The binder covered a patch of β-strands and adjoining loops on a LuxR family transcriptional regulator from Intrasporangium, where exposed nonpolar side chains lay among histidines and charged residues. All structures and binding outcomes described here were computed, not measured.

Target sequence: MTEGQAPSQVHSLGDLVPVSSRHHDAASAGIVDLAEAAREAIEAARASKHGKGTRVLWTGPHQRLVVVGLTAGAKLAEHASPPAASLQVLAGTVRLCAGDEAEWVVRSGEVVAIPPERHAVDAVTESAFVLTVSLDPHGAL

Starting minibinder, 71 residues: MLSLEEMLAKIDDPEVAKAFLETYEYFRRKIDEYYRRYKESGSEEDKREFLDIVKRAYNFIEFFMEIMAND

Computed backbone of the complex, before any changes:
Amino acid sequence: MTEGQAPSQVHSLGDLVPVSSRHHDAASAGIVDLAEAAREAIEAARASKHGKGTRVLWTGPHQRLVVVGLTAGAKLAEHASPPAASLQVLAGTVRLCAGDEAEWVVRSGEVVAIPPERHAVDAVTESAFVLTVSLDPHGAL
Amino acid sequence: MLSLEEMLAKIDDPEVAKAFLETYEYFRRKIDEYYRRYKESGSEEDKREFLDIVKRAYNFIEFFMEIMAND
């Protein structure tokens, strides 16, 4: 009970916790440990035939977040780009390539927007990165 | 492009497969919605939007298969 301050719409300390801030229906029920997710993605990559491991961080109504682990020299082969995505490196170094001429070397702690053209990713070193992808074309553009 | 069942068979982790399926179903619903709009209006703009969402869906599915498949 707060002394001397009782707004007419607040009847207990529990009333001060916004109900909307608790969205208990959220798939992300808790905080994700990115360092642990990166380690697990790399361990999955080491056990994988193609040197790639993926962990889902969460799925929102219009958003996907995943972490990808790659062993050194492993790659995501050339593929089409979604309209809005970013690649954020948690560990190691990757090379993002688009077309014949565009290349980004992305290191731990750095983030790059994924270009709108077809692109590939290859691991310069053993690495883990987060992909953030928007699914809502009218909301993402 | 592989069938949905063939694509899911290439994804070992159940949580990853679930996320892929949810994405696939999102785009299937969007394609159905835009197709219905085009069939009702017959307009060139609705036709273009329908074809565009089909292309985007194809591109998204290719992108997610590259990320999520463990073949």

The binder met this surface mainly through helices 2 and 3. Each variant was built on, and compared with, the best design so far, called the template.

## I67V

Binder I67, in helix 3, lay against target L131 and made a backbone hydrogen bond to target T54. Once I67V was introduced, the predicted interaction weakened. Valine retained both contacts, but binder F64 lost target R64 and V133. The shorter side chain may have shifted how the helix sat.

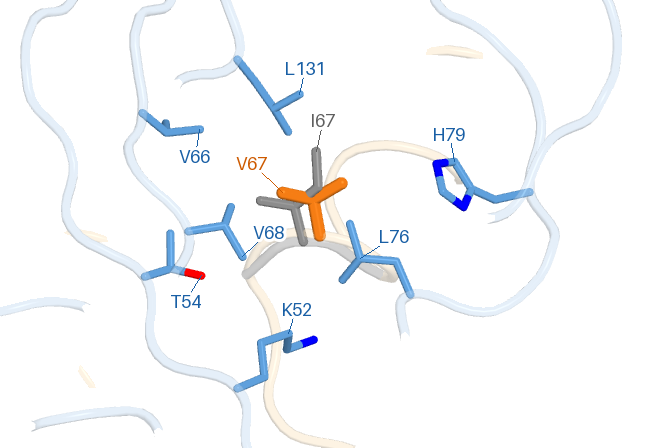
I67V near target T54, L76 and L131, with the old side chain gray, the new one orange and target residues blue. Dashes in these pictures mark polar contacts in a single prediction; the text goes by what most predictions agree on, which may be fewer bonds.

## E22A, I53M, R56I and A69L

Binder E22 grazed target T59 and R64, binder I53 and R56 rested on target P137, and the binder's A69 backbone bonded to target K52. In the variant combining E22A, I53M, R56I and A69L, the modelled hold was weaker. Isoleucine 56 reached target P83 while binder F60 lost it, but no single substitution could be blamed.

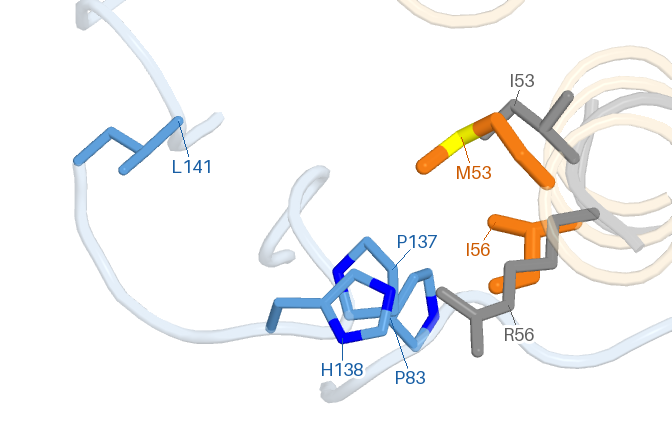
R56I and I53M near target P83, P137 and H138.

## D52R

Binder D52, in helix 3, had no consistent contact with the target. D52R was predicted to be favorable and entered the template. The arginine only brushed target H138, while binder Y26 gained packing against target H62. Reversing the charge may have suited the neighborhood of the acidic target D136.

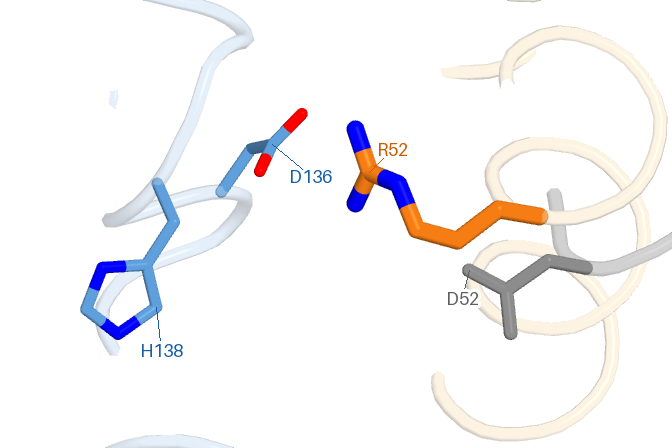
D52R near target D136 and H138.

## R56D

One helical turn along, binder R56 now lay against target P83. With R56D introduced, the computed interaction strengthened, and the substitution was kept. Aspartate still touched that proline, while binder Y26 and K30 gained contact with target D136, the lysine through a salt bridge. Removing the arginine may have freed that carboxylate to pair with helix 2.

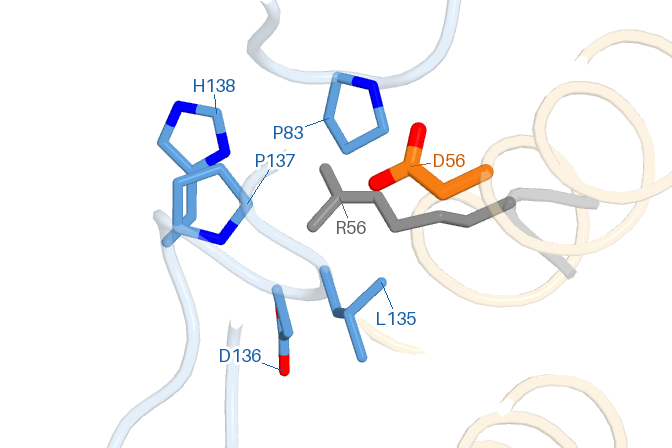
R56D near target P83, D136 and P137.

## E15A

Binder E15, in helix 2, only skimmed target V56. In the E15A variant, the predicted hold was far weaker. Alanine skimmed the same valine, and binder Y26 and K30 lost their packing against target D136. The local contacts did not explain so large an effect.

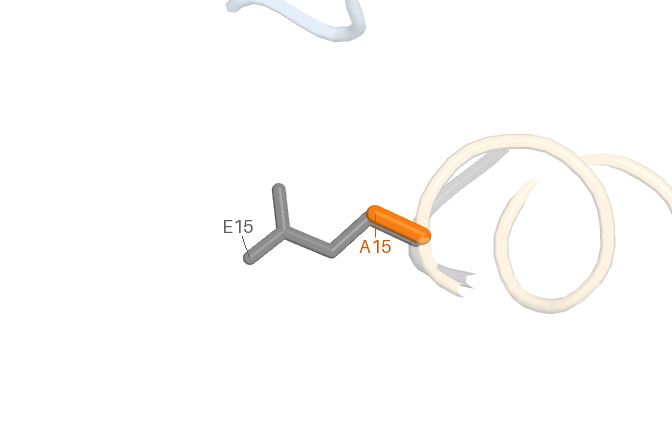
E15A, with no target residue close enough to be drawn.

## E66R

Binder E66, late in helix 3, lay along target L76, A77 and H79, with hydrogen bonds to target K52 and A77. E66R was predicted to be strongly unfavorable. Arginine kept those bonds but left target L76, and the salt bridge from binder D13 to target R55 disappeared, as did binder E62's bond to target A80. In this template, the substitution may have disturbed the wider fit.

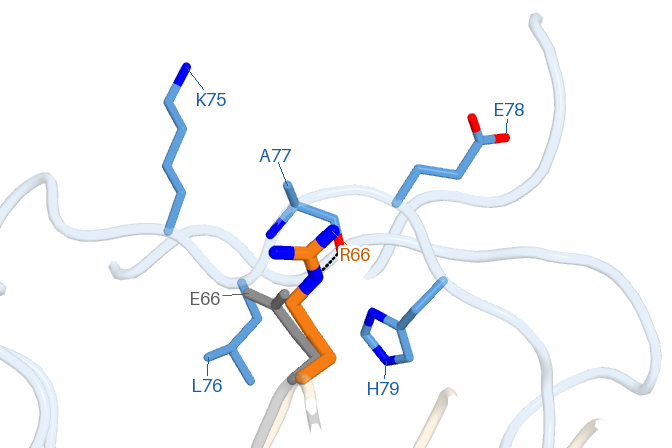
E66R near target L76, A77 and H79.

## V16D, D56Y, Y58K and N70D

Binder V16 touched target V56, binder D56 touched target P83, binder Y58 had no lasting partner, and binder N70 grazed target H50. Once V16D, D56Y, Y58K and N70D were introduced, the modelled interaction weakened. The new aspartate 16 hydrogen-bonded to target T54 and V56, and tyrosine 56 to target H138. However, binder Y26 and K30 lost packing against target D136, possibly crowded out by the tyrosine, although no substitution was isolated.

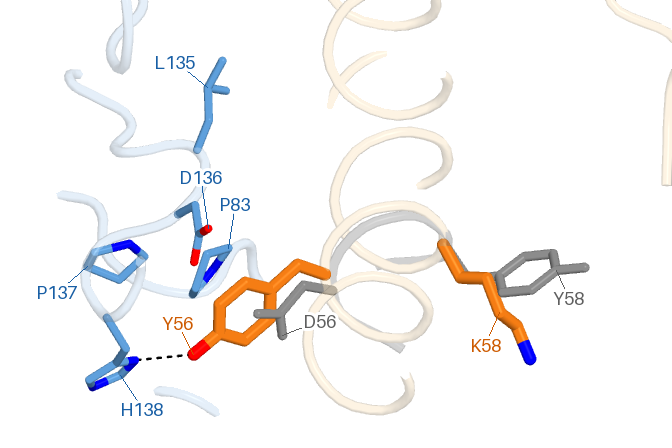
D56Y and Y58K, with target P83, D136, P137 and H138.

## Y26V

Binder Y26, in helix 2, hydrogen-bonded to target H62 and lay against target L135 and D136. In the Y26V variant, the predicted hold was far weaker. The binder could not be placed reliably, so no new contacts could be described. Valine lacks both the ring and the hydroxyl, and probably could not span these two target loops.

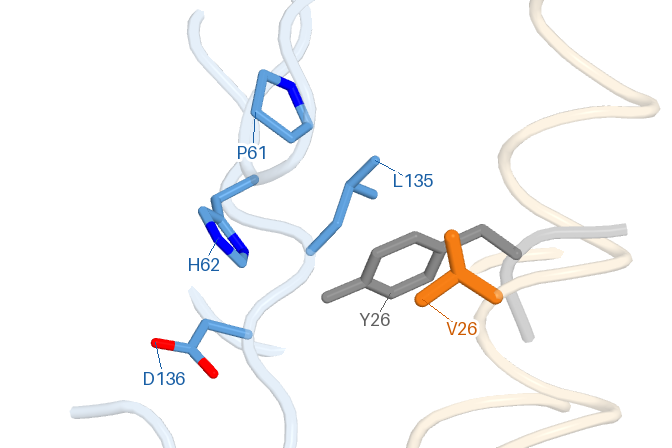
Y26V near target H62, L135 and D136.

## A19D

Binder A19, in helix 2, rested on target V56. A19D was computed to be strongly unfavorable. Aspartate left the valine, touched target T59 and formed a salt bridge with target R64, while binder K30 and Y34 lost contacts with target D136. The new ion pair probably did not repay the cost of stripping water from a carboxylate at a partly nonpolar site.

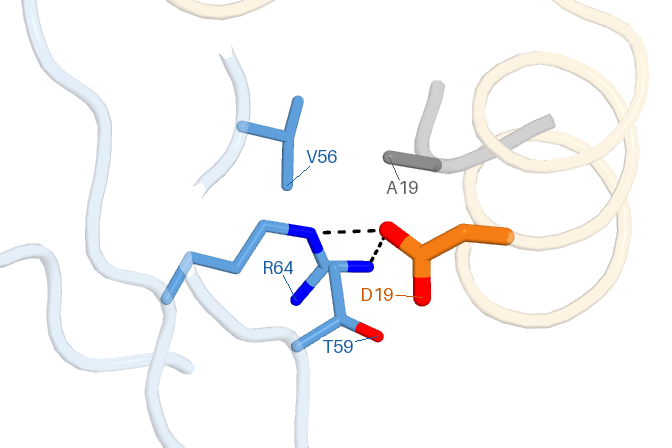
A19D near target V56, T59 and R64.

## F63A and D71N

Binder F63, in helix 3, nestled among target H79, P82, I114, H119 and V133, whereas the binder's terminal D71 brushed target H50. Once F63A and D71N were introduced, the predicted interaction weakened sharply. Alanine reached only target P82, while asparagine still brushed the histidine. The emptied pocket was the likelier cause, though the substitutions were not separated.

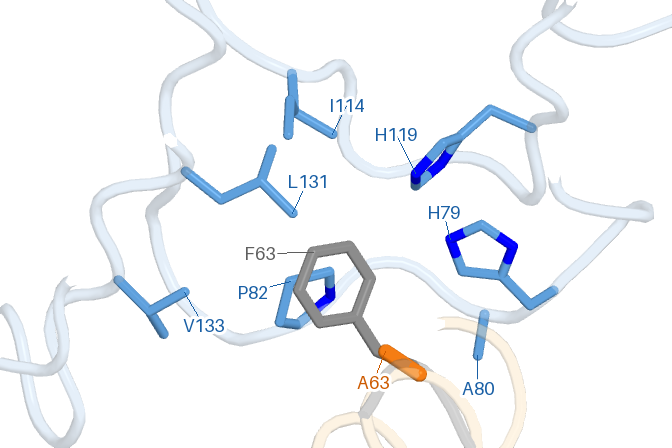
F63A among target H79, P82, I114, H119 and V133.

## F27E, D56S, F64H and E66M

Binder F27 touched target L135, binder D56 target P83, binder F64 target R64 and V133, and binder E66 the target stretch around A77. In the variant with F27E, D56S, F64H and E66M, the modelled hold was essentially unchanged, and the template was retained. Positions 27 and 56 lost their contacts, histidine hydrogen-bonded to target R64, and methionine lay along target L76, A77 and H79. Gains and losses may have cancelled.

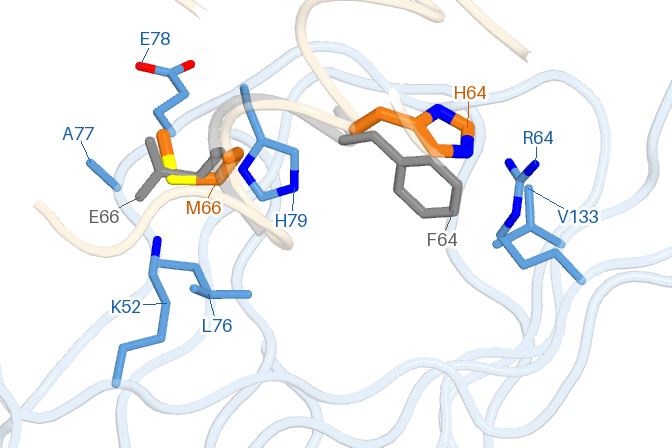
E66M and F64H near target R64, L76, H79 and V133.

## A19M, E22D, F27Y and E66R

Binder A19 rested on target V56, binder E22 grazed target T59 and R64, binder F27 touched target L135, and binder E66 lay along target L76, A77 and H79. Together, A19M, E22D, F27Y and E66R were predicted to be favorable, and all entered the template.

Methionine spread across target V56, R64 and V66, and tyrosine added a hydrogen bond to the target's L135 backbone. Aspartate 22 remained peripheral, and arginine again left target L76. Better packing and the added bond in helix 2 may have outweighed E66R, so costly alone, or changed its effect.

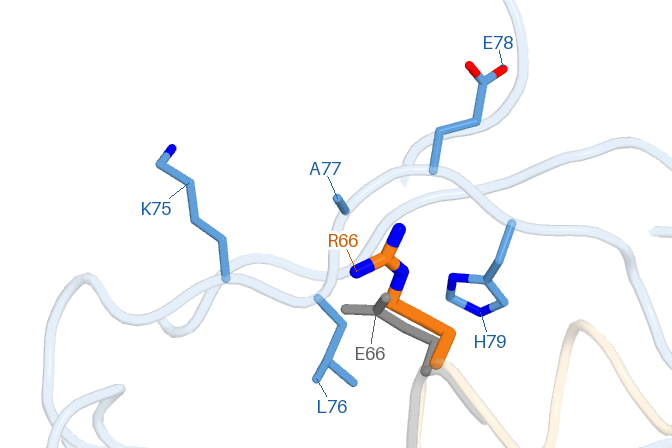
E66R near target K75, A77 and H79.

## E15A and F60T

Binder E15 still skimmed target V56, and binder F60, in helix 3, lay against target V133 and L135. Once E15A and F60T were introduced, the computed interaction strengthened, and both were carried forward. Alanine stayed marginal and threonine touched target P82, while binder V16 gained target T54 and R55 and binder F64 regained target R64. A smaller residue at 60 may have let the helices settle, but it was never tested alone, and E15A may have behaved differently in this template.

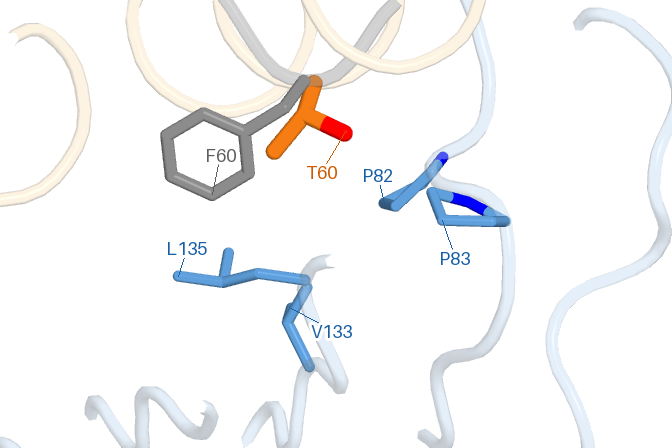
F60T near target P82, P83, V133 and L135.

## A15F

Binder A15 made only glancing contact with target V56. In the A15F variant, the predicted hold was about the same, so alanine stayed. The ring reached target H11, outside the main site, where added packing apparently counted for little.

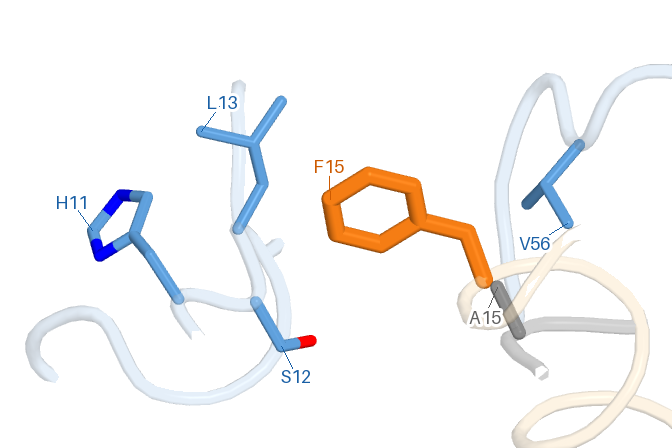
A15F near target H11, L13 and V56.

## M19L

Binder M19 covered target V56, T59, R64 and V66. M19L had no clear effect on predicted binding, and methionine stayed. Leucine kept these contacts except target T59, suggesting that either nonpolar side chain could cover the patch.

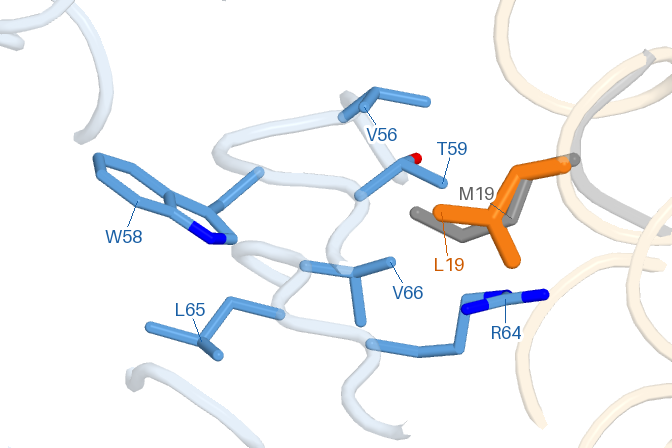
M19L near target V56, T59, R64 and V66.

## K30F and N70D

Binder K30, in helix 2, formed a salt bridge with target D136, and binder N70, in the tail, grazed target H50. Once K30F and N70D were introduced, the modelled interaction weakened. Phenylalanine lay against target P137, the aspartate remained peripheral, and binder Y34 lost its hydrogen bond to target D136. Depriving that carboxylate of partners was a plausible cause, although N70D could have contributed.

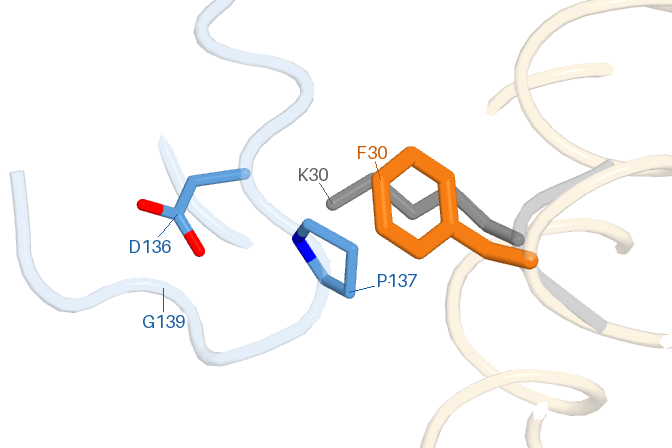
K30F near target D136, P137 and G139.

## The resulting design

The best design carried E15A, A19M, E22D, F27Y, D52R, R56D, F60T and E66R. It had a confidently modelled interface and was predicted to bind far better than the starting binder.

Final sequence: MLSLEEMLAKIDDPAVAKMFLDTYEYYRRKIDEYYRRYKESGSEEDKREFLRIVKDAYNTIEFFMRIMAND

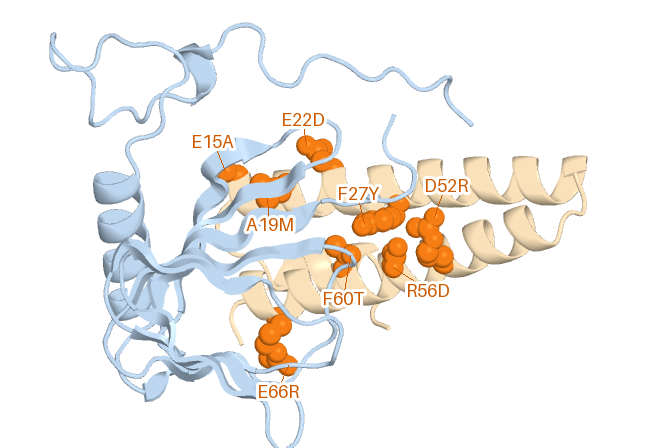
The final complex, with the target pale blue, the binder pale orange and side chains that differ from the start shown as orange spheres.

The predictions favored a nonpolar core: a large aromatic at binder 63 in the pocket around target P82, I114 and V133, isoleucine at binder 67 against target L131, and methionine or leucine at binder 19 over target V56 and V66. They also favored tyrosine at binder 26, bridging target H62 and L135, and positive or hydrogen-bonding side chains around target D136, supplied by binder K30, Y34 and R52. Aspartate was preferred to arginine at binder 56.

The predictions argued against shrinking binder 26, 67 and probably 63, placing a carboxylate at binder 19, or, less certainly, removing the charge at binder 30. E15A and E66R were each costly alone and succeeded only alongside other substitutions, so neither should be assumed to transfer to another template.